Mutations in a minibinder against a bacterial copper-binding protein

The target is a bacterial copper-binding protein of the plastocyanin/azurin family, possibly a single domain of it. Its site combines short helices and loops, offering both nonpolar side chains and exposed backbone groups. All structures and binding outcomes here come from computation, and none is an experimental measurement.

Target sequence: MRTVRHTLALLPVLLLAAACDSTTGATGVIQLRDDCDPATFNAGIGAGTCQHSSGSTGVTLSAFTAELTANHTVAAWQIVPSELSLQEGARLAVVNTGGETHTYTEVEEFGGGVVPMLNQLSGNTTVAPECANAAKFDSSTVRSGETVQHDFDERGTEKYQCCIHPWMRQTVFVR

Starting binder, 69 residues: QLEEKVKKLIELYRKKYYDKFSPKQQEKFDKGRDRIMATFEEYAKKGINFTEQEMRKIIFFEFFLIINQ

Predicted complex (target, then binder):
Amino acid sequence: MRTVRHTLALLPVLLLAAACDSTTGATGVIQLRDDCDPATFNAGIGAGTCQHSSGSTGVTLSAFTAELTANHTVAAWQIVPSELSLQEGARLAVVNTGGETHTYTEVEEFGGGVVPMLNQLSGNTTVAPECANAAKFDSSTVRSGETVQHDFDERGTEKYQCCIHPWMRQTVFVR
Amino acid sequence: QLEEKVKKLIELYRKKYYDKFSPKQQEKFDKGRDRIMATFEEYAKKGINFTEQEMRKIIFFEFFLIINQ
């Protein structure tokens, strides 16, 4: 029924997700998202930590810390979509739309990253070996506003996470 | 060389924030310093090579989280 997706009845169903996300397979984007508040993140951690546009506001560093402590995640820090199905050979853009640096690191098993307290507060106390591998960490880094192309060349289930914020996770089903 | 860089970054954090901390927060900083040194020593053994900017962000984020727990 791929020719029937143009009905007006489908628009309300897609309001919670971008209308293009479910249709894109080979041409979609993967977003590394955060909503860091520049003023508080940069004052509390250091200049350049949060590179969101001038004049923006977001989740303050205190609110980030409180949410992580209470929930073991911070909802605005996420990989979108969290699950993705695509064909072998697909090439997608990975876009960091957040203000912080992230990684898009393929791991065998989800685990902790390189910031011990973020691991502890998120319940990810076993560091993923790929996050502790300098070459893999460096090659999977996506800076704020950066776009990188990623090829999905092997059939199977692939797991991706941020090596800084380890609750930011994605499962990719490559068919 | 890594130990000296980490100590310099810890001192940079201390100069910026320590005098603004409560006595309890100062105690947490003093304890957190040893934890951060041990963390970066372990990373060096695993062959992880952060840039100075990356080390600064990790250290400053770690201190913020330690102090506000």

The binder approaches mainly through its third helix, which meets target Ile45, Leu61 to Thr65, and Val115 to Leu118. The preceding binder loop lies near target Ala132 and Phe137. Each variant is made from the running best, initially the starting binder, and compared with it. Mutations always refer to the binder.

1. F61T/E62K alters two neighbors in the third helix. Binder Phe61 packs against target Ile45, Leu61, Phe64 and Leu118, while Glu62 touches target Pro116 and Met117 and hydrogen-bonds to the latter's backbone. Predicted affinity falls sharply, and the binder can no longer be placed reliably. Shrinking a hydrophobic anchor and reversing a charge could each contribute.

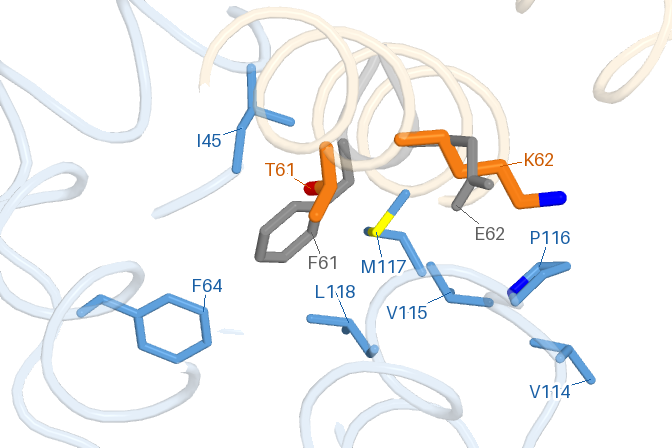
F61T/E62K near target Ile45, Phe64 and Val114 to Leu118, with old side chains in gray, new ones in orange and target residues in blue. Only one of the repeated predictions is pictured each time, with dashes for its possible hydrogen bonds; the text follows the consensus of the predictions, so the two can differ.

2. E62V replaces only the glutamate beside target Pro116 and Met117. It is predicted to be very harmful, and again the binding geometry is uncertain. Valine cannot accept the hydrogen bond, and its branched shape suits helices poorly, but without a dependable structure these explanations are tentative.

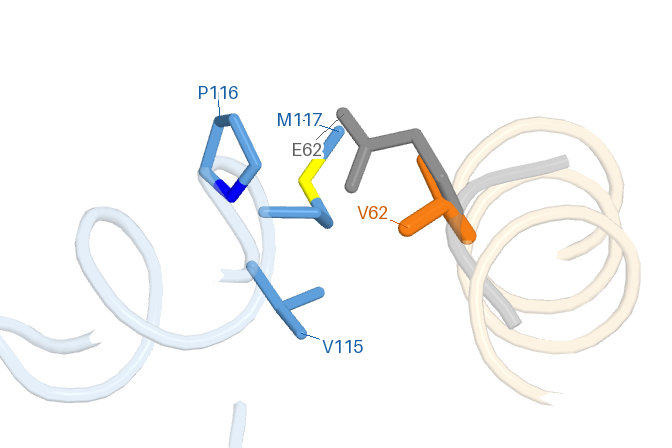
E62V with target Val115, Pro116 and Met117.

3. I48F changes a binder loop residue whose only partner is target Ala132. Predicted affinity rises greatly, and the variant becomes the running best. Phe48 reaches target Val114, Ala132, Asn133, Ala134 and Phe137, so its ring probably covers a largely nonpolar patch that isoleucine leaves open. The gain comes despite the loss of binder Glu62's hydrogen bond.

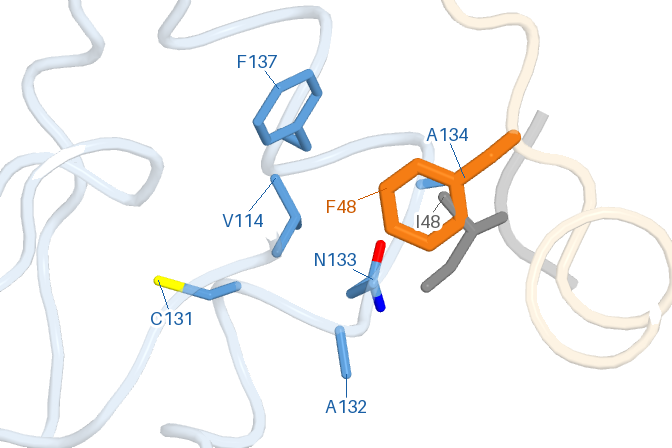
I48F with target Val114, Cys131 to Ala134, and Phe137.

4. F50M/R56Q replaces binder Phe50, which rests on target Val114 and Phe137, and Arg56, which touches target Ile45 and hydrogen-bonds to its backbone. The result is a large drop in predicted affinity. Met50 retains only Phe137, Gln56 hardly reaches the target, and the binder shifts, with Tyr43 losing its hydrogen bond to target Val114. Weakened anchoring at either position may be responsible.

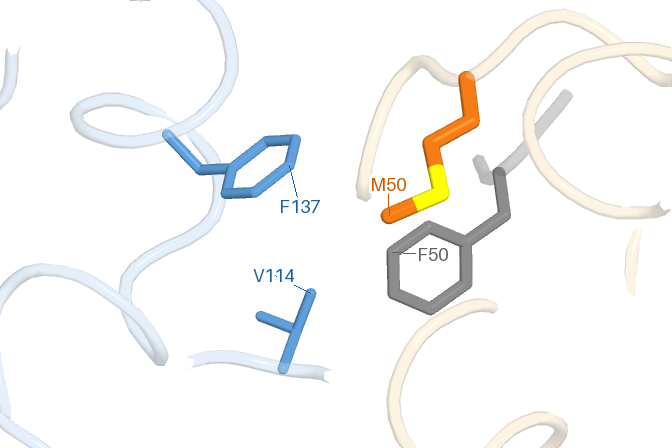
F50M with target Val114 and Phe137.

5. E54Q removes the charge from a binder residue lying against target Phe137. The mutation is predicted to be harmful. Gln54 only grazes that ring, and binder Phe50 and Phe60 lose some packing. Glutamate may help seat the helix, perhaps through attraction to nearby target Arg143, although the running best shows no such salt bridge.

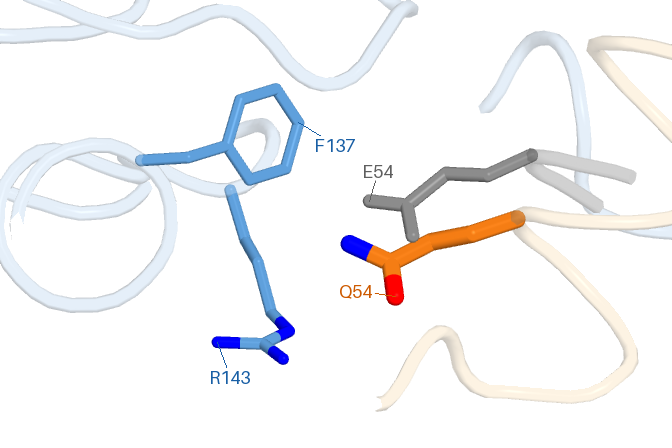
E54Q with target Phe137 and Arg143.

6. F48V/F64H replaces the binder's loop ring over target Val114, Ala132 to Ala134, and Phe137, along with binder Phe64, which touches target Thr65, Met117 and Leu121. Predicted affinity falls steeply. Val48 reaches only Ala132, and the binder moves, with His64 meeting target Ile45 and Leu61 and hydrogen-bonding to Thr65. Uncovering the loop patch is a likely cause, though histidine may share the cost.

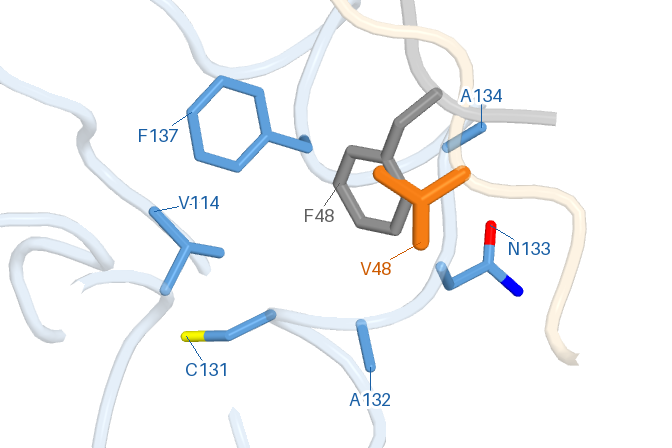
F48V with target Val114, Cys131 to Ala134, and Phe137.

7. F60L/F64E removes two binder rings, the first on target Gly44, Ile45 and Leu61, the second on target Thr65, Met117 and Leu121. Together the mutations lower predicted affinity. Leu60 keeps only Ile45, and Glu64 finds no lasting partner. Both appear to give up nonpolar packing without compensation.

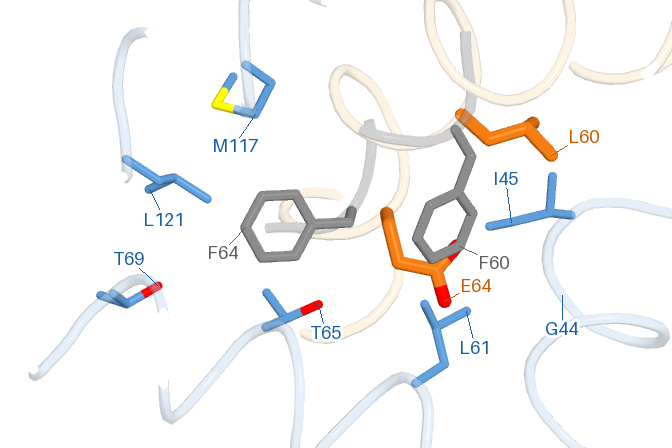
F60L/F64E with target Gly44, Ile45, Leu61, Thr65, Met117 and Leu121.

8. F48W/Q53N enlarges the binder ring beside target Val114 and Phe137 and shortens Gln53, which hydrogen-bonds to the backbone of target Ala47 and Gly48. The pair is predicted to be strongly harmful. Trp48 gains a hydrogen bond to the target Ala132 backbone but loses Asn133 and Ala134, while Asn53 disengages. The binder shifts, and its Lys57 loses a salt bridge to target Glu100. Tryptophan may be too bulky, but its effect is not isolated.

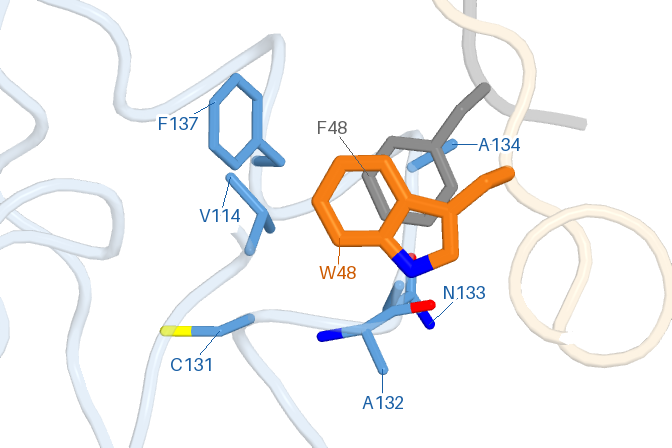
F48W with target Val114, Cys131 to Ala134, and Phe137.

9. Q53T/F61V changes the same glutamine and binder Phe61, which in the running best touches target Ile45, Phe64, Thr65, Val115, Met117 and Leu118. A large fall in predicted affinity follows. Thr53 makes no steady contact, and Val61 retains only Ile45 and Leu118. Both replacements are short and branched near the backbone, so they may lack reach and also weaken the helix.

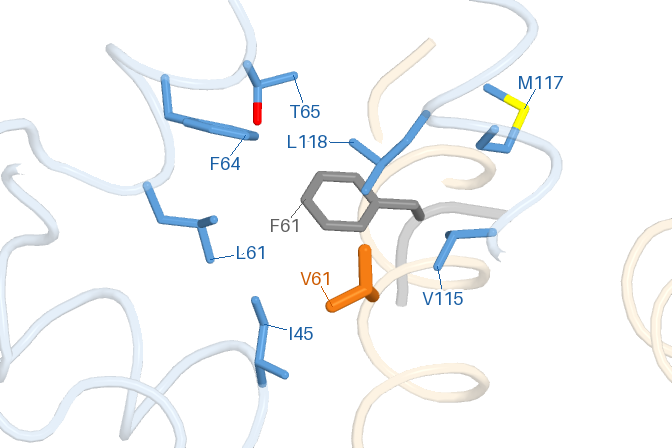
F61V with target Ile45, Leu61, Phe64, Thr65, Val115, Met117 and Leu118.

10. Y43I/Q53L replaces binder Tyr43, which packs against target Val114 and hydrogen-bonds to its backbone, and Gln53, the partner of target Ala47 and Gly48. Predicted affinity falls. Ile43 loses touch with the target, while Leu53 lies along target Gly46 to Gly48. Neither side chain can hydrogen-bond, and the new packing apparently does not make up for that.

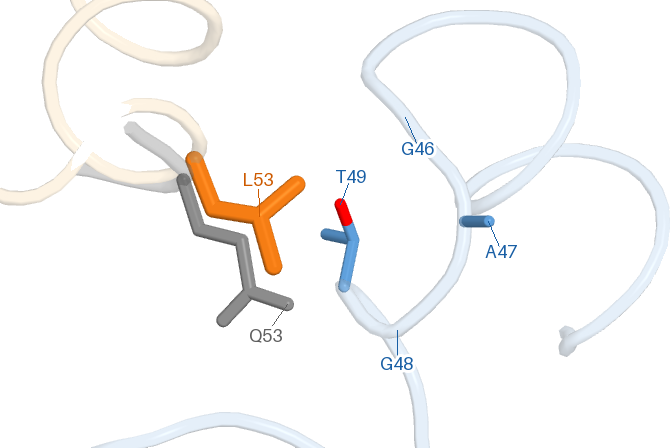
Q53L with target Gly46 to Thr49.

11. F61M/F64L exchanges binder Phe61, set among target residues including Ile45, Val115 and Leu118, and binder Phe64, on target Thr65, Met117 and Leu121. The pair is predicted to be helpful and joins I48F in the running best. Met61 touches only target Val115 and Leu118, and Leu64 only Thr65. Elsewhere, binder Tyr13 gains a hydrogen bond to the target Ile45 backbone, Lys57 reaches target His165, and Ile58 reaches target Val114. The slimmer, still hydrophobic side chains may let the helix settle better, though neither can be credited alone.

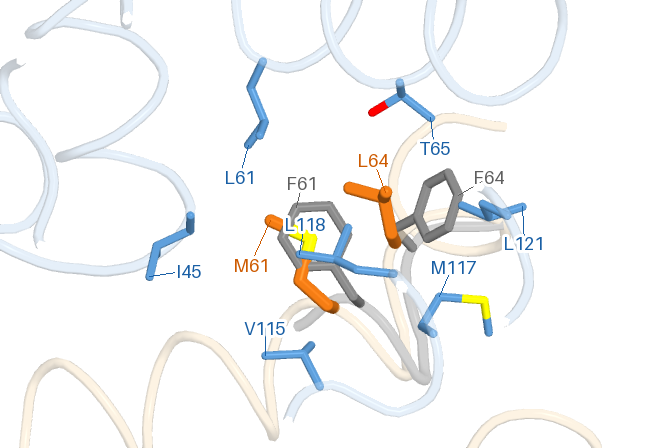
F61M/F64L with target Ile45, Leu61, Thr65, Val115, Met117, Leu118 and Leu121.

12. R56K swaps a binder arginine that now hydrogen-bonds to the target Ile45 backbone and rests on Gly46. Predicted affinity is essentially unchanged, and the running best stands. Lys56 only brushes those residues, suggesting that the hydrogen bond is dispensable, at least when the positive charge remains.

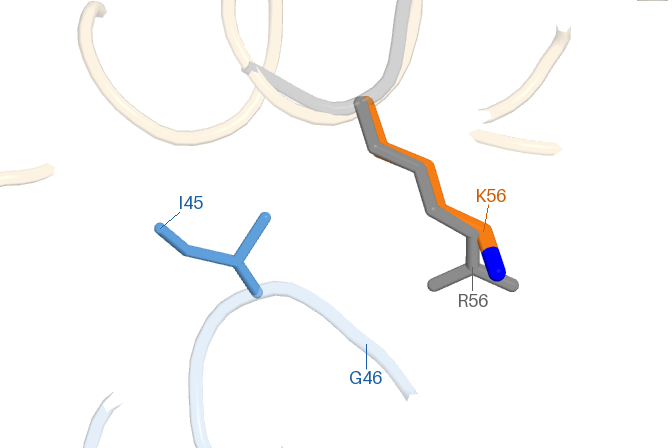
R56K with target Ile45 and Gly46.

13. I58H/M61Q puts polar side chains in place of binder Ile58, on target Val114 and Val115, and Met61, on target Val115 and Leu118. Predicted affinity drops sharply. Yet both keep their partners, His58 adds a hydrogen bond to the Val114 backbone, and Gln61 also reaches target Met117. The contacts alone do not explain the loss, which may reflect the cost of burying polar groups against a hydrophobic surface.

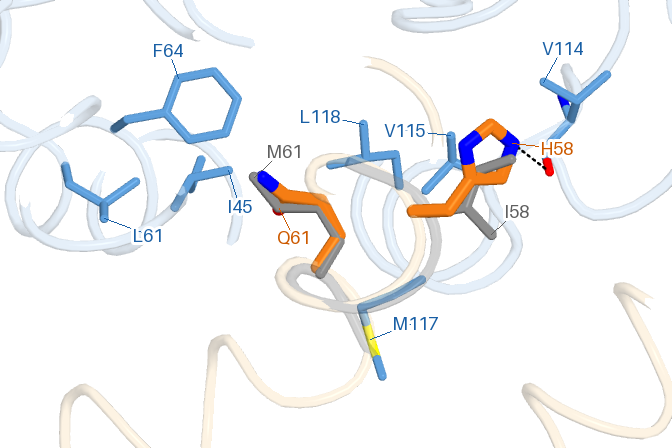
I58H/M61Q with target Ile45, Leu61, Phe64, Val114, Val115, Met117 and Leu118.

14. Q53E/F60I alters binder Gln53, now hydrogen-bonded to the target Gly48 backbone, and Phe60, which covers target Gly44, Ile45 and Leu61. The combination is predicted to be harmful. Glu53 gains a hydrogen bond to target Thr101 and a salt bridge to Arg143, but Ile60 keeps only Ile45, and binder Lys57 loses packing on target Ile164 and His165. The lost packing plausibly outweighs the new polar contacts.

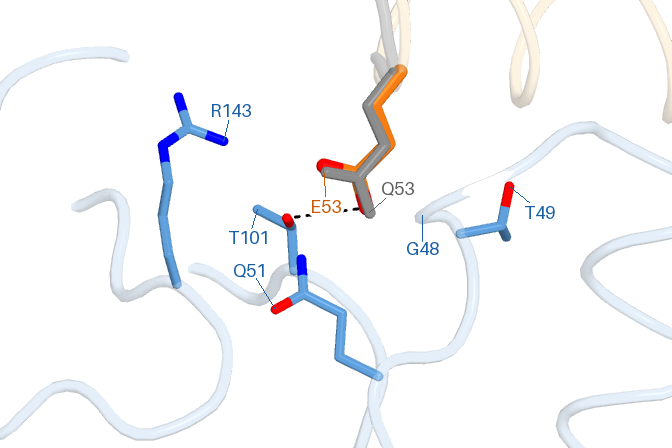
Q53E with target Gly48, Thr49, Gln51, Thr101 and Arg143.

15. Q53D changes only the binder glutamine beside target Gly48. It is predicted to be harmless but brings no gain, and is not carried forward. Asp53 engages target Thr101 and Arg143 as glutamate does, apparently an even trade for the backbone hydrogen bond. This points to F60I as the costlier mutation in the previous variant, without proving it.

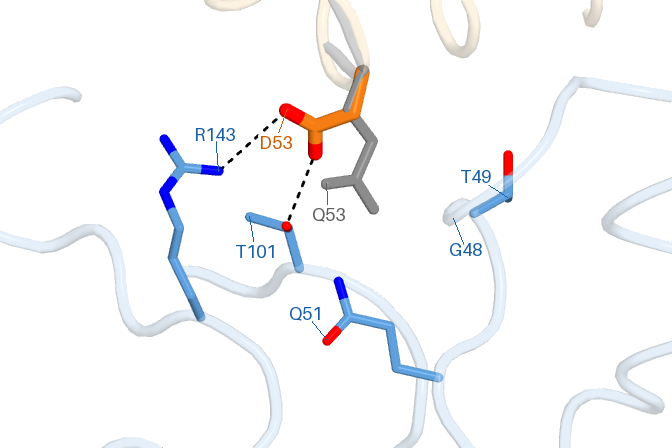
Q53D with target Gly48, Thr49, Gln51, Thr101 and Arg143.

16. Y13F/R56L replaces binder Tyr13 and Arg56, both hydrogen-bonded to the target Ile45 backbone. Predicted affinity declines. Phe13 has no stable contact, and Leu56 scarcely touches target Ile45 or Gly46. Since lysine is tolerated at position 56, the cost may lie in losing the tyrosine hydroxyl, the positive charge, or both hydrogen bonds at once.

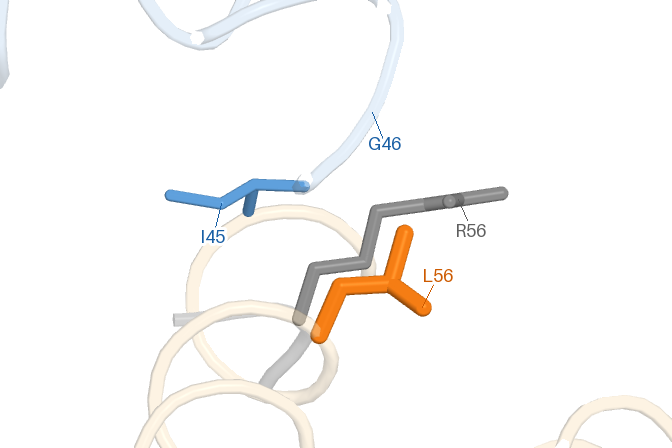
R56L with target Ile45 and Gly46.

17. F48Y/E62D adds a hydroxyl to the binder ring on the target's Val114 and Phe137 patch and shortens Glu62, now only lightly touching target Pro116 and Met117. The variant has lower predicted affinity. Tyr48 hydrogen-bonds to the target Cys131 backbone but loses Asn133, while Asp62 packs against Pro116 and Met117 and bonds to the latter's backbone. Binder Ile58 loses target Val114, and Asn68 loses its hydrogen bond to target Thr65. The new bonds may come at the expense of the wider fit.

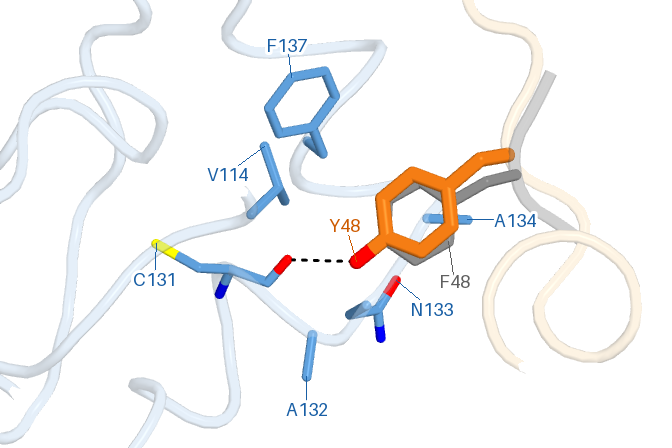
F48Y with target Val114, Cys131 to Ala134, and Phe137.

18. K15E/K57Y changes binder Lys15, which has no regular target partner, and Lys57, which forms a salt bridge with target Glu100, touches Ile164 and hydrogen-bonds to His165. The pair is predicted to be neutral and is not retained. Glu15 stays unengaged, while Tyr57 hydrogen-bonds to target Glu100 and His165 and packs against Ile45, Thr49 and Ile164. These contacts may offset the missing salt bridge.

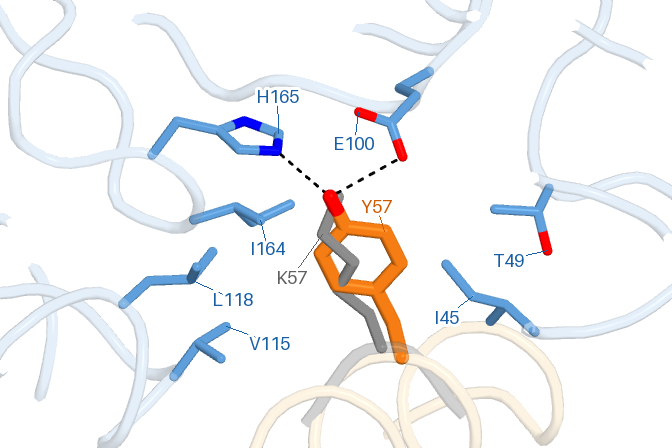
K57Y with target Ile45, Thr49, Glu100, Val115, Leu118, Ile164 and His165.

The best design overall is variant 11, carrying I48F/F61M/F64L. Its predicted affinity is far above that of the starting binder, and its interface is modelled with confidence.

Final sequence: QLEEKVKKLIELYRKKYYDKFSPKQQEKFDKGRDRIMATFEEYAKKGFNFTEQEMRKIIFMEFLLIINQ

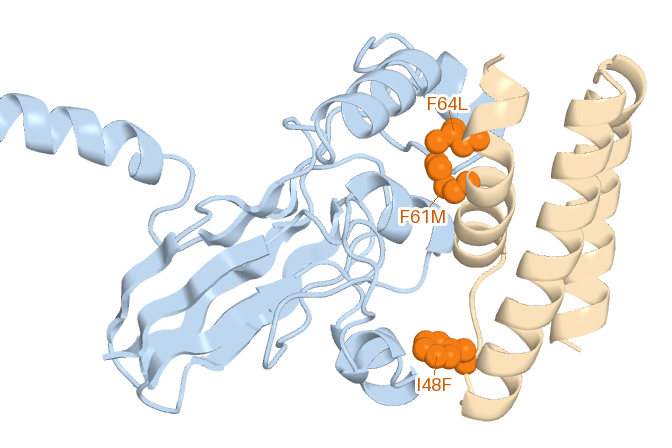
The final complex, with the target in pale blue, the binder in pale orange and side chains that differ from the start as orange spheres.

Against this target, the predictions most clearly favor phenylalanine at binder position 48, covering target Val114, Ala132 to Ala134, and Phe137, with Phe50 alongside. Variants with smaller, larger or hydroxylated residues at 48 all fare worse, although the valine, tryptophan and tyrosine variants each carry a second mutation. The third helix appears to need hydrophobic side chains: Ile58 on target Val114 and Val115, Phe60 across target Gly44, Ile45 and Leu61, and Met61 paired with Leu64, facing target Val115, Leu118 and Thr65. Polar residues at 58, 61 and 64, and short branched ones at 61, occur only in variants with lower predicted affinity.

Around this core, the predictions favor keeping Glu54 and Glu62, and more tentatively Tyr13 and Tyr43, which hydrogen-bond to the target backbone. There is room for glutamine or aspartate at 53, arginine or lysine at 56, and apparently lysine or tyrosine at 57, facing target Glu100 and His165. Trading nonpolar fit for additional hydrogen bonds or salt bridges is best avoided, since no such exchange raises predicted affinity.